The target is a bacterial response regulator, possibly a single domain of the protein.

Target sequence: MTEPIKILIVDDEEDFCFFVHKNLTNTGKFEVYVATNGKYGLELAQTKKPDMILLDLIMPDMSGDEVAQALKNNSETENIPITFLTALVTREDSSDGVMKKIGEKYFIAKPVRTLELVGAIVERLEGC

Starting nanobody, numbered sequentially along the chain: QVQLVESGGGLVQAGGSLRLSCAASGRTLSKYNMGWFRQAPGKEREFVAVVLGLAGLTDYAHSVKGRFTISRDNAKNTVYLQMNSLKPEDTAVYYCAVARYSPYGTRADYWGQGTQVTVSS

Computed backbone of the complex, before any changes:
């Protein structure tokens, strides 16, 4: 068995964070860290060195865009892949909730089913 | 080129069982998601079951949970669907599908030709 994939989720919706943490952990393939605000998200990105960050765009205090900018401005976190998880993008009817690339950014629409999220994580990591 | 060949379909009485097989050739598919879909006459193709390459994670359509079991044998490059407690509503052409990332088939990389399952009352 290879080491688990380390995922940091930064999202102020606690029920959603609990869902992702529980379901990804139960696969046996992920180690999941949760931050419910941007400042703590930045701290965990630096201390835990996750393989990928799932980042909500709309959060109080510090938006996902501000978190993403701060991550890119820090040499210890600038290379961590970011995928935005947000209600601001829509699913296409022909999509399983698979990740969309818009410009240089990657997005997954909320809501997302667990196996759709797993597929998107694998796709994002293989694309790096 | 990957080729998928389904087998195991046929006619069965309600309450009976069938086991479908889908053998893949052309490449090793151990990291791919493998799934089963079905299409009844006059209806759209629908998801039945999937087993992911990652850790063998599975999911099922609500209508088949508890009755159908998906499994895979990576050494034989084959996915199976054990269908128990069959109902007339299960009558359809069953298709095997393979996808690298998507679990529910709208972006499948490869499809089989299908095998007919007919459940008589």
């Amino acid at each position: 068995m290879t080491e688990p994939i380390k995922i940091l989720i930064v999202d102020d919706e606690e029920d959603f964070c609990f869902f992702v943490h529980k379901n990804l952990t139960n696969t046996g393939k992920f180690e999941v860290y949760v931050a419910t605000n941007g400042k703590y998200g930045l701290e965990l990105a630096q201390t835990k060195k996750p393989d990928m960050i799932l980042l909500d765009l709309i959060m109080p205090d510090m938006s996902g865009d501000e978190v993403a900018q701060a991550l890119k401005n820090n040499s210890e976190t600038e290379n961590i892949p970011i995928t935005f998880l947000t209600a601001l993008v829509t699913r296409e009817d022909s999509s399983d909730g698979v990740m969309k690339k818009i410009g240089e950014k990657y997005f997954i629409a909320k809501p997302v089913r667990t196996l759709e999220l797993v597929g998107a994580i694998v796709e994002r990591l293989e694309g790096c | 080129q990957v080729q998928l060949v389904e087998s195991g379909g046929g006619l069965v009485q309600a309450g009976g069982s069938l086991r479908l097989s889908c053998a893949a050739s052309g490449r090793t598919l151990s990291k791919y998601n493998m799934g089963w879909f079905r299409q009844a006459p006059g209806k759209e193709r629908e998801f039945v079951a999937v087993v992911l390459g990652l850790a063998g994670l599975t999911d099922y359509a609500h209508s088949v949970k508890g009755r159908f079991t998906i499994s895979r044998d990576n050494a034989k490059n084959t996915v199976y669907l054990q269908m128990n407690s069959l109902k007339p509503e299960d009558t359809a052409v069953y298709y095997c599908a393979v996808a690298r990332y998507s679990p529910y088939g709208t972006r499948a990389d490869y499809w089989g030709q299908g095998t007919q399952v007919t459940v008589s009352s």

All structures and binding effects here are predictions from computer-modelled interfaces, not measurements.

## Candidate 1: L52P

The binder's Leu52, in CDR2, rests against Leu115 and Val118 on a target helix, and L52P replaces it with proline. The calculation strongly disfavors the swap and finds no reliable binding pose. Proline reaches less far than leucine and restricts the backbone, so it probably gives up the hydrophobic contact and may distort the loop too. The starting design remains the running best.

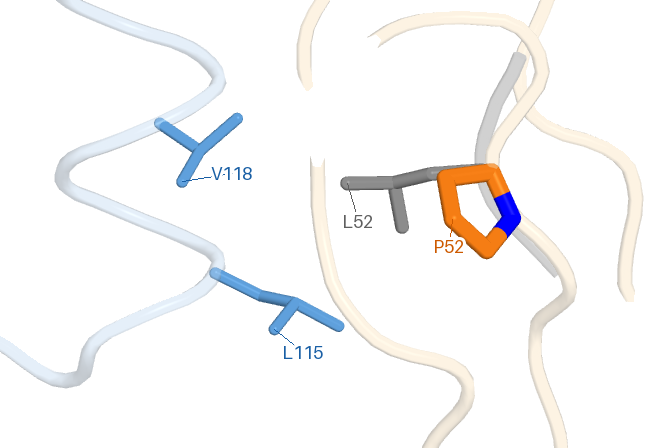
L52P near target Leu115 and Val118, overlaid on the earlier pose, with the old side chain gray, the new one orange and target residues blue. In every panel, a dashed line is a polar contact in that particular model; the text counts only contacts that most of the models share.

## Candidate 2: Y104N

In CDR3, the binder's Tyr104 lies against the target's Asp96, Arg113 and Glu116 and makes a backbone hydrogen bond with Asp96. Swapping it for asparagine is heavily disfavored, and the complex can no longer be modelled with confidence. A small amide likely cannot cover the surface that the aromatic ring does.

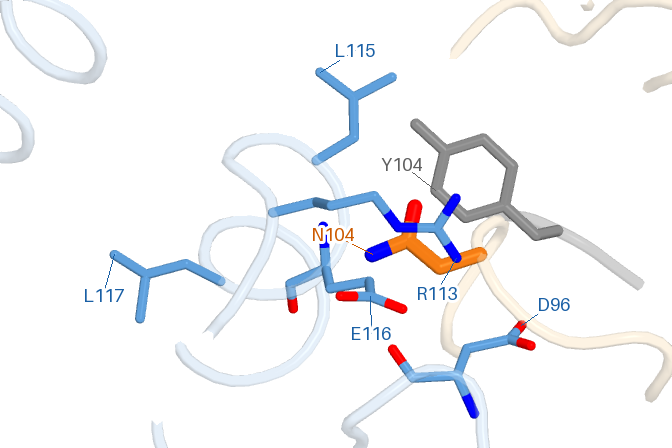
Y104N overlaid on the earlier pose, with target Asp96, Arg113, Leu115 and Glu116.

## Candidate 3: T58A + Y104W

T58A trims a CDR2 threonine that only grazes the target's Leu115, while Y104W puts a larger ring beside target Asp96, Arg113 and Glu116. Together they are strongly disfavored by the calculation, with no dependable pose. Tryptophan may be the wrong shape for the tyrosine's site, though the swap at 58 could also contribute.

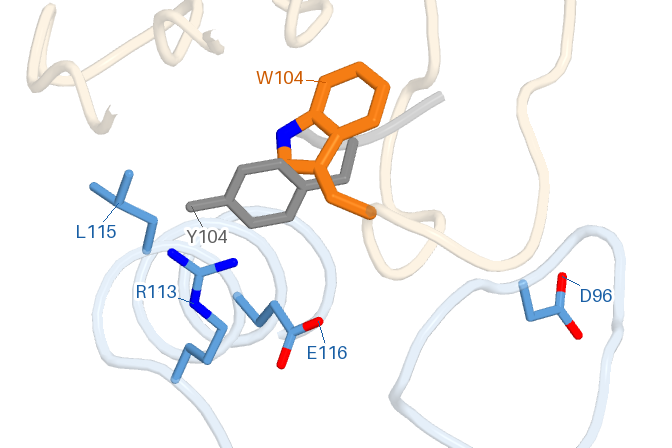
Y104W with target Asp96, Arg113, Leu115 and Glu116.

## Candidate 4: P103K + Y104K

The binder's Pro103 sits against target Asp96, Leu115 and Glu116, right beside Tyr104, and both binder residues now become lysine. The calculation comes out firmly against the pair and cannot place the nanobody reliably. Positive charges might seem to suit the nearby acids, but the target's Arg113 is also close, and flexible chains probably replace the packing of two rings poorly.

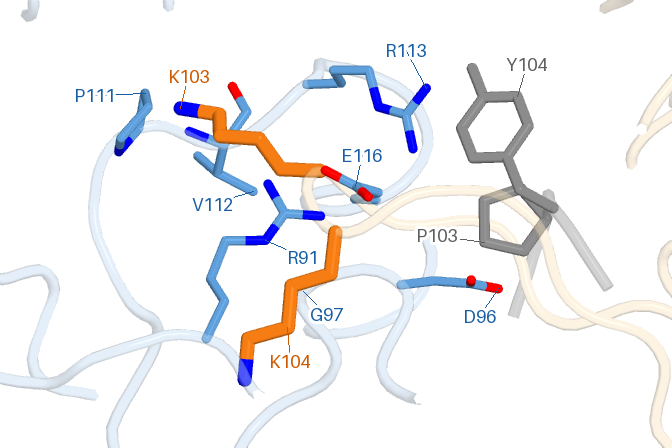
P103K + Y104K overlaid on the earlier pose, with target residues including Asp96, Arg113 and Glu116.

## Candidate 5: L54I + G105L + R107E

In CDR2, Leu54 touches the target's Lys29 and Phe30. In CDR3, Gly105 makes a backbone hydrogen bond with target Asp96, and Arg107 brushes target Val98. Changing them to isoleucine, leucine and glutamate is strongly disfavored, leaving the binding mode uncertain. Crowding at 105 or a new negative charge near an acidic surface could be responsible, but the effects cannot be separated.

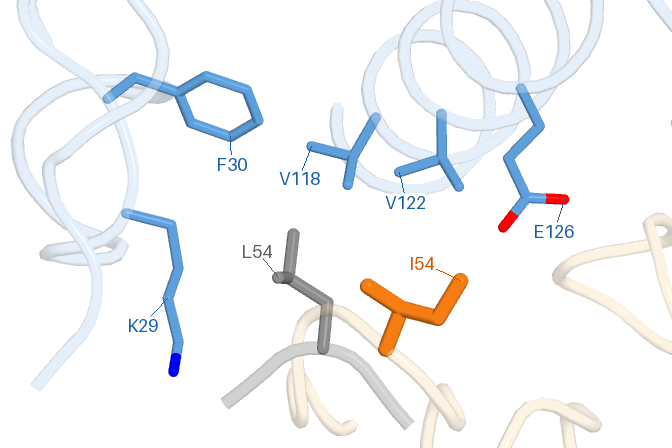
L54I with target Lys29, Phe30, Val118, Val122 and Glu126.

## Candidate 6: Y104D

Aspartate takes the place of the binder's Tyr104, whose ring lies against target Asp96, Arg113 and Glu116. This candidate is disfavored by a wide margin and yields no trustworthy pose. Any attraction to Arg113 is probably outweighed by the loss of the ring and by repulsion from the neighboring acids.

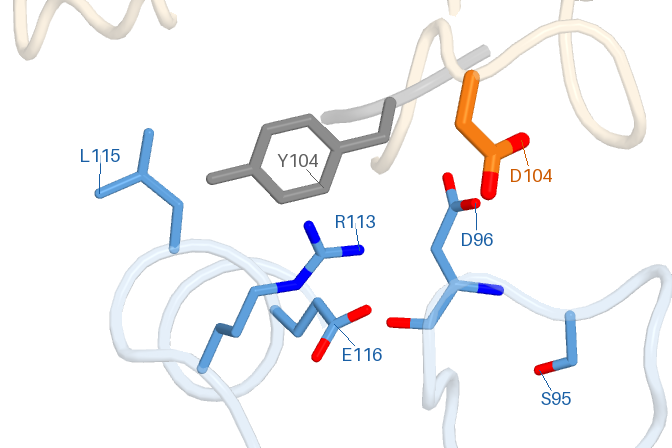
Y104D overlaid on the earlier pose, with target residues including Asp96, Arg113 and Glu116.

## Candidate 7: Y104H

Y104H offers the same target residues, Asp96, Arg113 and Glu116, a smaller and more polar aromatic ring. The calculation strongly disfavors it and settles on no convincing arrangement. Aromatic character alone seems insufficient, which suggests that tyrosine's particular size and shape matter.

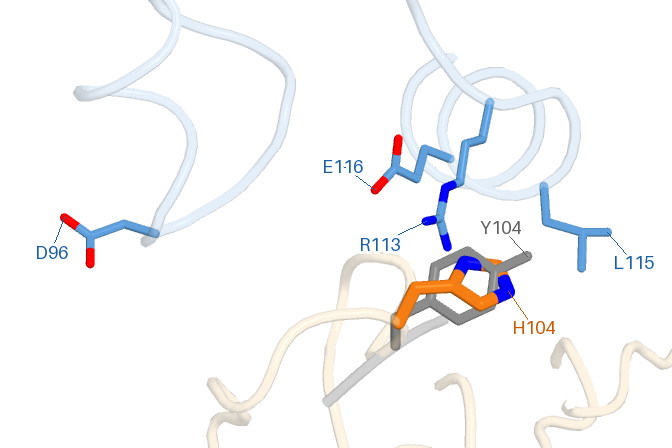
Y104H with target Asp96, Arg113, Leu115 and Glu116.

## Candidate 8: R100H

The binder's Arg100, in CDR3, forms a salt bridge with Glu126 on a target helix. With histidine there, the design is heavily disfavored and its position on the target becomes unclear. Histidine is shorter and mostly uncharged at neutral pH, so it is unlikely to sustain the bridge.

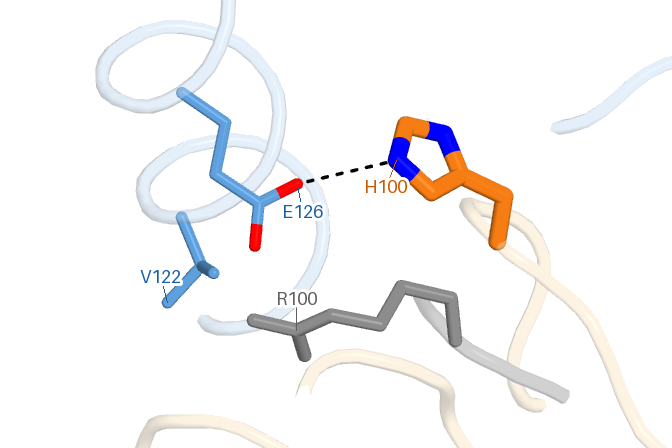
R100H with target Val122 and Glu126.

## Candidate 9: R100K

R100K keeps a positive charge at the binder position that pairs with target Glu126. The calculation strongly disfavors this swap too, again without a reliable pose. Considering histidine and lysine together, the site appears to need more than charge, perhaps arginine's reach and its flat guanidinium group, which can engage both oxygens of a carboxylate.

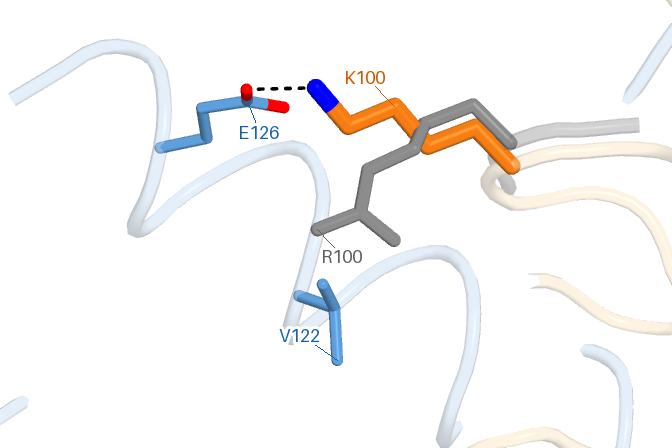
R100K with target Val122 and Glu126.

## Candidate 10: L54Y + T106S

L54Y puts an aromatic ring where the binder's Leu54 meets target Lys29 and Phe30. T106S removes a methyl group from a CDR3 threonine that touches target Ser94 and hydrogen-bonds to Asp96. The pair is favored by the calculation and becomes the running best.

Tyr54 keeps the leucine's contacts and also reaches Ile5, Val118 and Val122, spanning a hydrophobic patch formed by the target's strands and helix. Ser106 loses the threonine's contacts and only skims Ser95. The broader packing at 54 is the likelier source of the gain, although neither swap is tested alone.

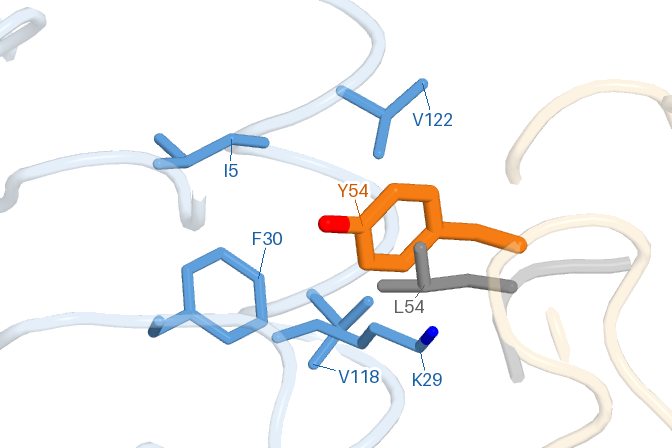
L54Y with target Ile5, Lys29, Phe30, Val118 and Val122.

## Candidate 11: Y54L + P103A

Y54L restores leucine at that patch, and P103A removes the binder proline that now lies against target Leu115 and Glu116. The calculation disfavors the combination, so Tyr54 and Pro103 stay. Leu54 still touches Lys29, Phe30 and Val118 but falls short of Ile5 and Val122, while Ala103 makes only faint contact with Leu115. Both swaps thin the packing, and either could account for the decline.

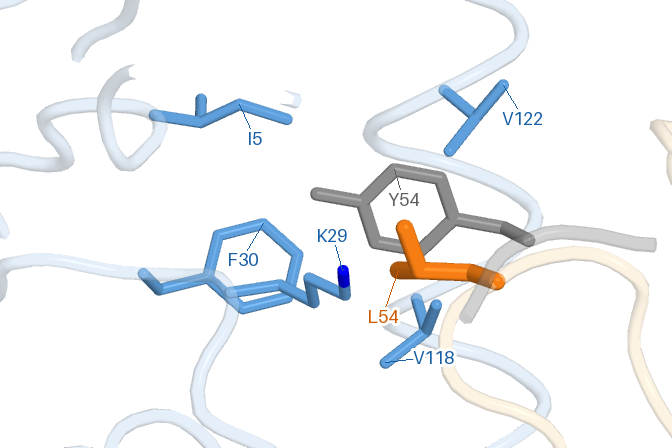
Y54L with target Ile5, Lys29, Phe30, Val118 and Val122.

## Candidate 12: A55G

The binder's Ala55, in CDR2, rests on Lys29 in a target loop, and A55G takes away its methyl group. This swap is favored, and Gly55 joins Tyr54 and Ser106 in the running best. Glycine hardly touches Lys29, so the contacts do not explain the gain. Its backbone freedom may let the loop seat the neighboring ring more comfortably.

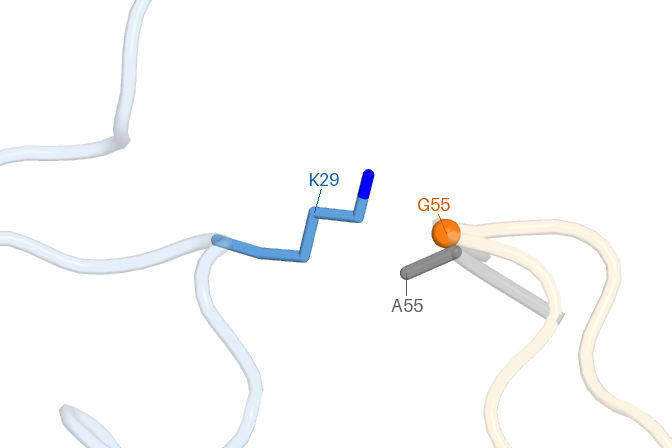
A55G with target Lys29.

## Candidate 13: L57G + Y104N + S106Y

In the running best, CDR2's Leu57 nestles against target Thr27, Leu115 and Val118. Tyr104 lies along target Asp96, Arg113, Leu115 and Glu116, and Ser106 now touches Ser95 and hydrogen-bonds to Asp96. Swapping them for glycine, asparagine and tyrosine is strongly disfavored by the calculation, and no credible pose emerges. Y104N was already very costly alone, so this says little about the other two swaps.

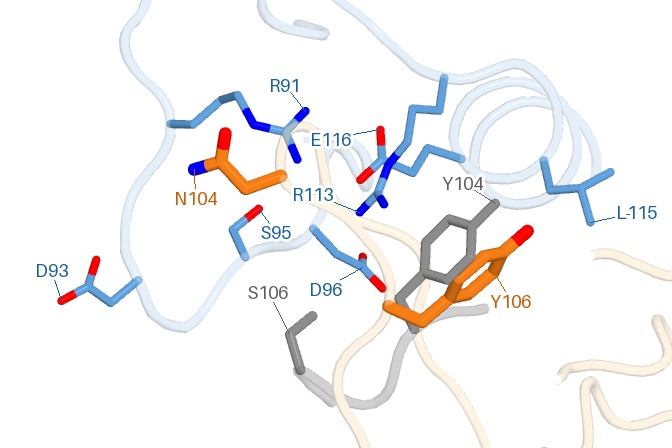
Y104N + S106Y overlaid on the earlier pose, with target residues including Ser95, Asp96, Arg113, Leu115 and Glu116.

## Candidate 14: G105R

The binder's Gly105, now only in light contact with target Asp96, becomes arginine. The result is heavily disfavored, with the nanobody's placement left in doubt. Acidic target residues are nearby, but CDR3 may need glycine's small size or flexibility here. That reading also fits candidate 5, which had leucine at this position.

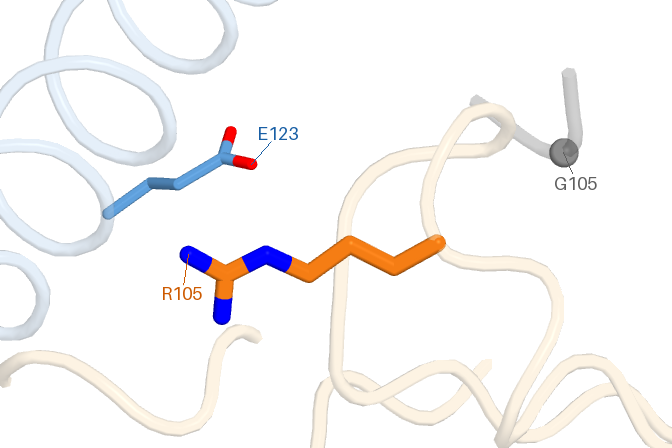
G105R overlaid on the earlier pose, with target Glu123.

## Candidate 15: P103G + R107L

P103G strips away the binder's ring beside target Leu115 and Glu116. R107L replaces an arginine that, in the running best, leans on target Val98 and forms a salt bridge with Glu123. The calculation weighs heavily against the pair and offers no reliable pose. A looser loop and the lost charge pairing are both plausible causes.

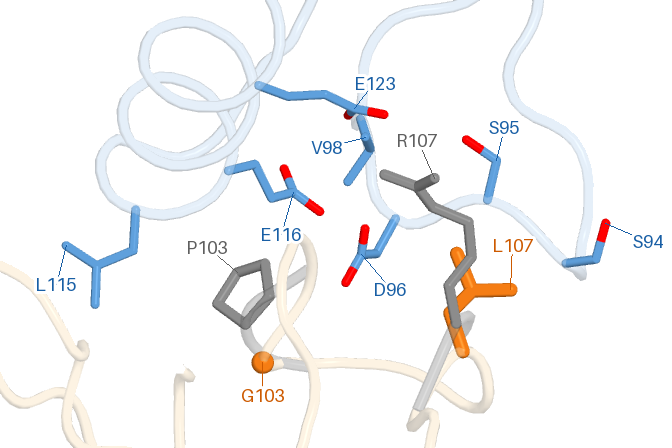
P103G + R107L overlaid on the earlier pose, with target residues including Val98, Leu115, Glu116 and Glu123.

## Candidate 16: Y54F + Y101F + S102V

Y54F removes the hydroxyl from the binder's ring on the hydrophobic patch. Y101F does the same to a CDR3 tyrosine that lies against target Val122, Glu123 and Glu126 and hydrogen-bonds to Glu126. S102V replaces a serine that just brushes target Asp96 and Val98. The calculation favors the trio, and all three swaps enter the running best.

The pose shifts. Phe54 keeps the tyrosine's contacts with Ile5, Lys29, Phe30, Val118 and Val122, so the hydroxyl appears dispensable. Phe101 moves to the target loop at Asp96 and Gly97, and Val102 settles against Glu116, while the binder's Pro103 leaves Leu115 and Glu116. Its Arg107 trades the salt bridge with Glu123 for one with Asp96, and also rests on Ser94 and hydrogen-bonds to that residue's backbone. The gain may come from this rearrangement as a whole and cannot be assigned to one swap.

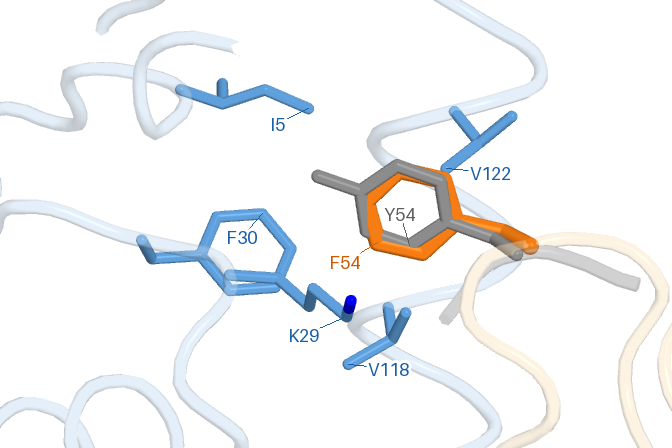
Y54F with target Ile5, Lys29, Phe30, Val118 and Val122.

## Candidate 17: G55V + Y104H

G55V adds a branched side chain where the binder's Gly55 grazes target Lys29, and Y104H replaces the tyrosine now lying against target Arg113, Leu115 and Glu116. The pair is strongly disfavored by the calculation and cannot be positioned with confidence. Histidine was poorly tolerated by itself in the earlier pose and may be enough to explain this. Valine could also undo the flexibility that glycine seems to provide.

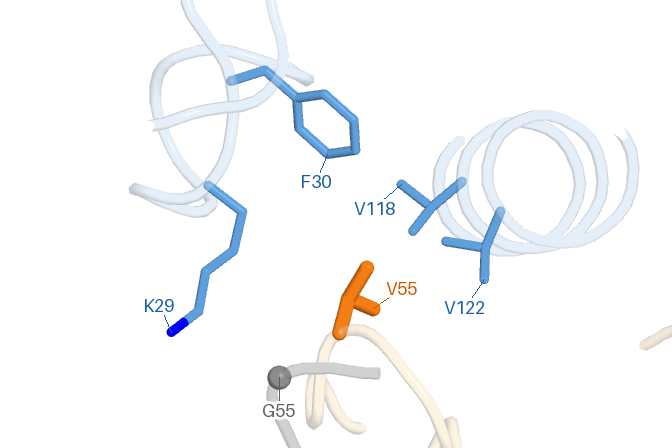
G55V overlaid on the earlier pose, with target Lys29, Phe30, Val118 and Val122.

## The resulting design

Candidate 16 is the overall best, differing from the start by L54F + A55G + Y101F + S102V + T106S. The calculation strongly favors it over the starting nanobody, although confidence in its modelled interface is only moderate.

Final sequence: QVQLVESGGGLVQAGGSLRLSCAASGRTLSKYNMGWFRQAPGKEREFVAVVLGFGGLTDYAHSVKGRFTISRDNAKNTVYLQMNSLKPEDTAVYYCAVARFVPYGSRADYWGQGTQVTVSS

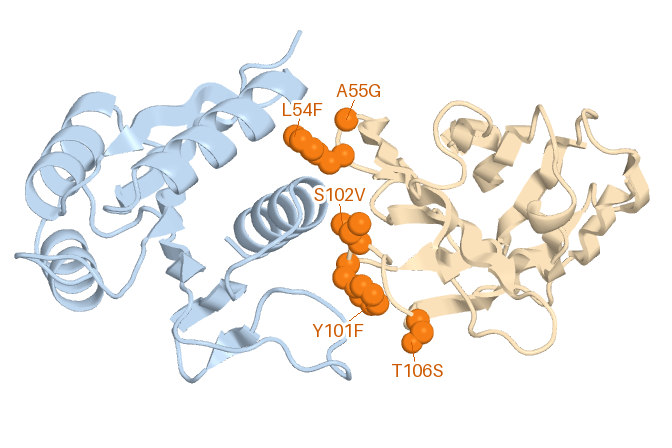
The whole final complex, with the target pale blue, the binder pale orange and side chains that differ from the start as orange spheres.

## What this target wants from a binder

In CDR2, the predictions favor hydrophobic packing. The binder's Leu52 and Leu57 cover target Leu115 and Val118, and both improved designs that changed position 54 put tyrosine or phenylalanine there, reaching across Phe30 to Ile5 and Val122. Glycine is preferred to alanine at 55.

In CDR3, they favor Arg100 opposite target Glu126, Tyr104 against Arg113, Leu115 and Glu116, and glycine at 105. Phe101, Val102 and Arg107 complete the final interface, with the arginine pairing with target Asp96, though their separate contributions are unresolved. The binder's Asp109 also lies close to Asp96, a possible repulsion that remains untested.

The predictions argue against proline at 52, lysine or histidine at 100, small polar side chains or histidine at 104, and arginine at 105. Replacing Pro103 or Arg107 is also disfavored, though only ever tried alongside other swaps. Across this largely acidic surface, they favor side chains of the right shape and reach over a complementary charge alone.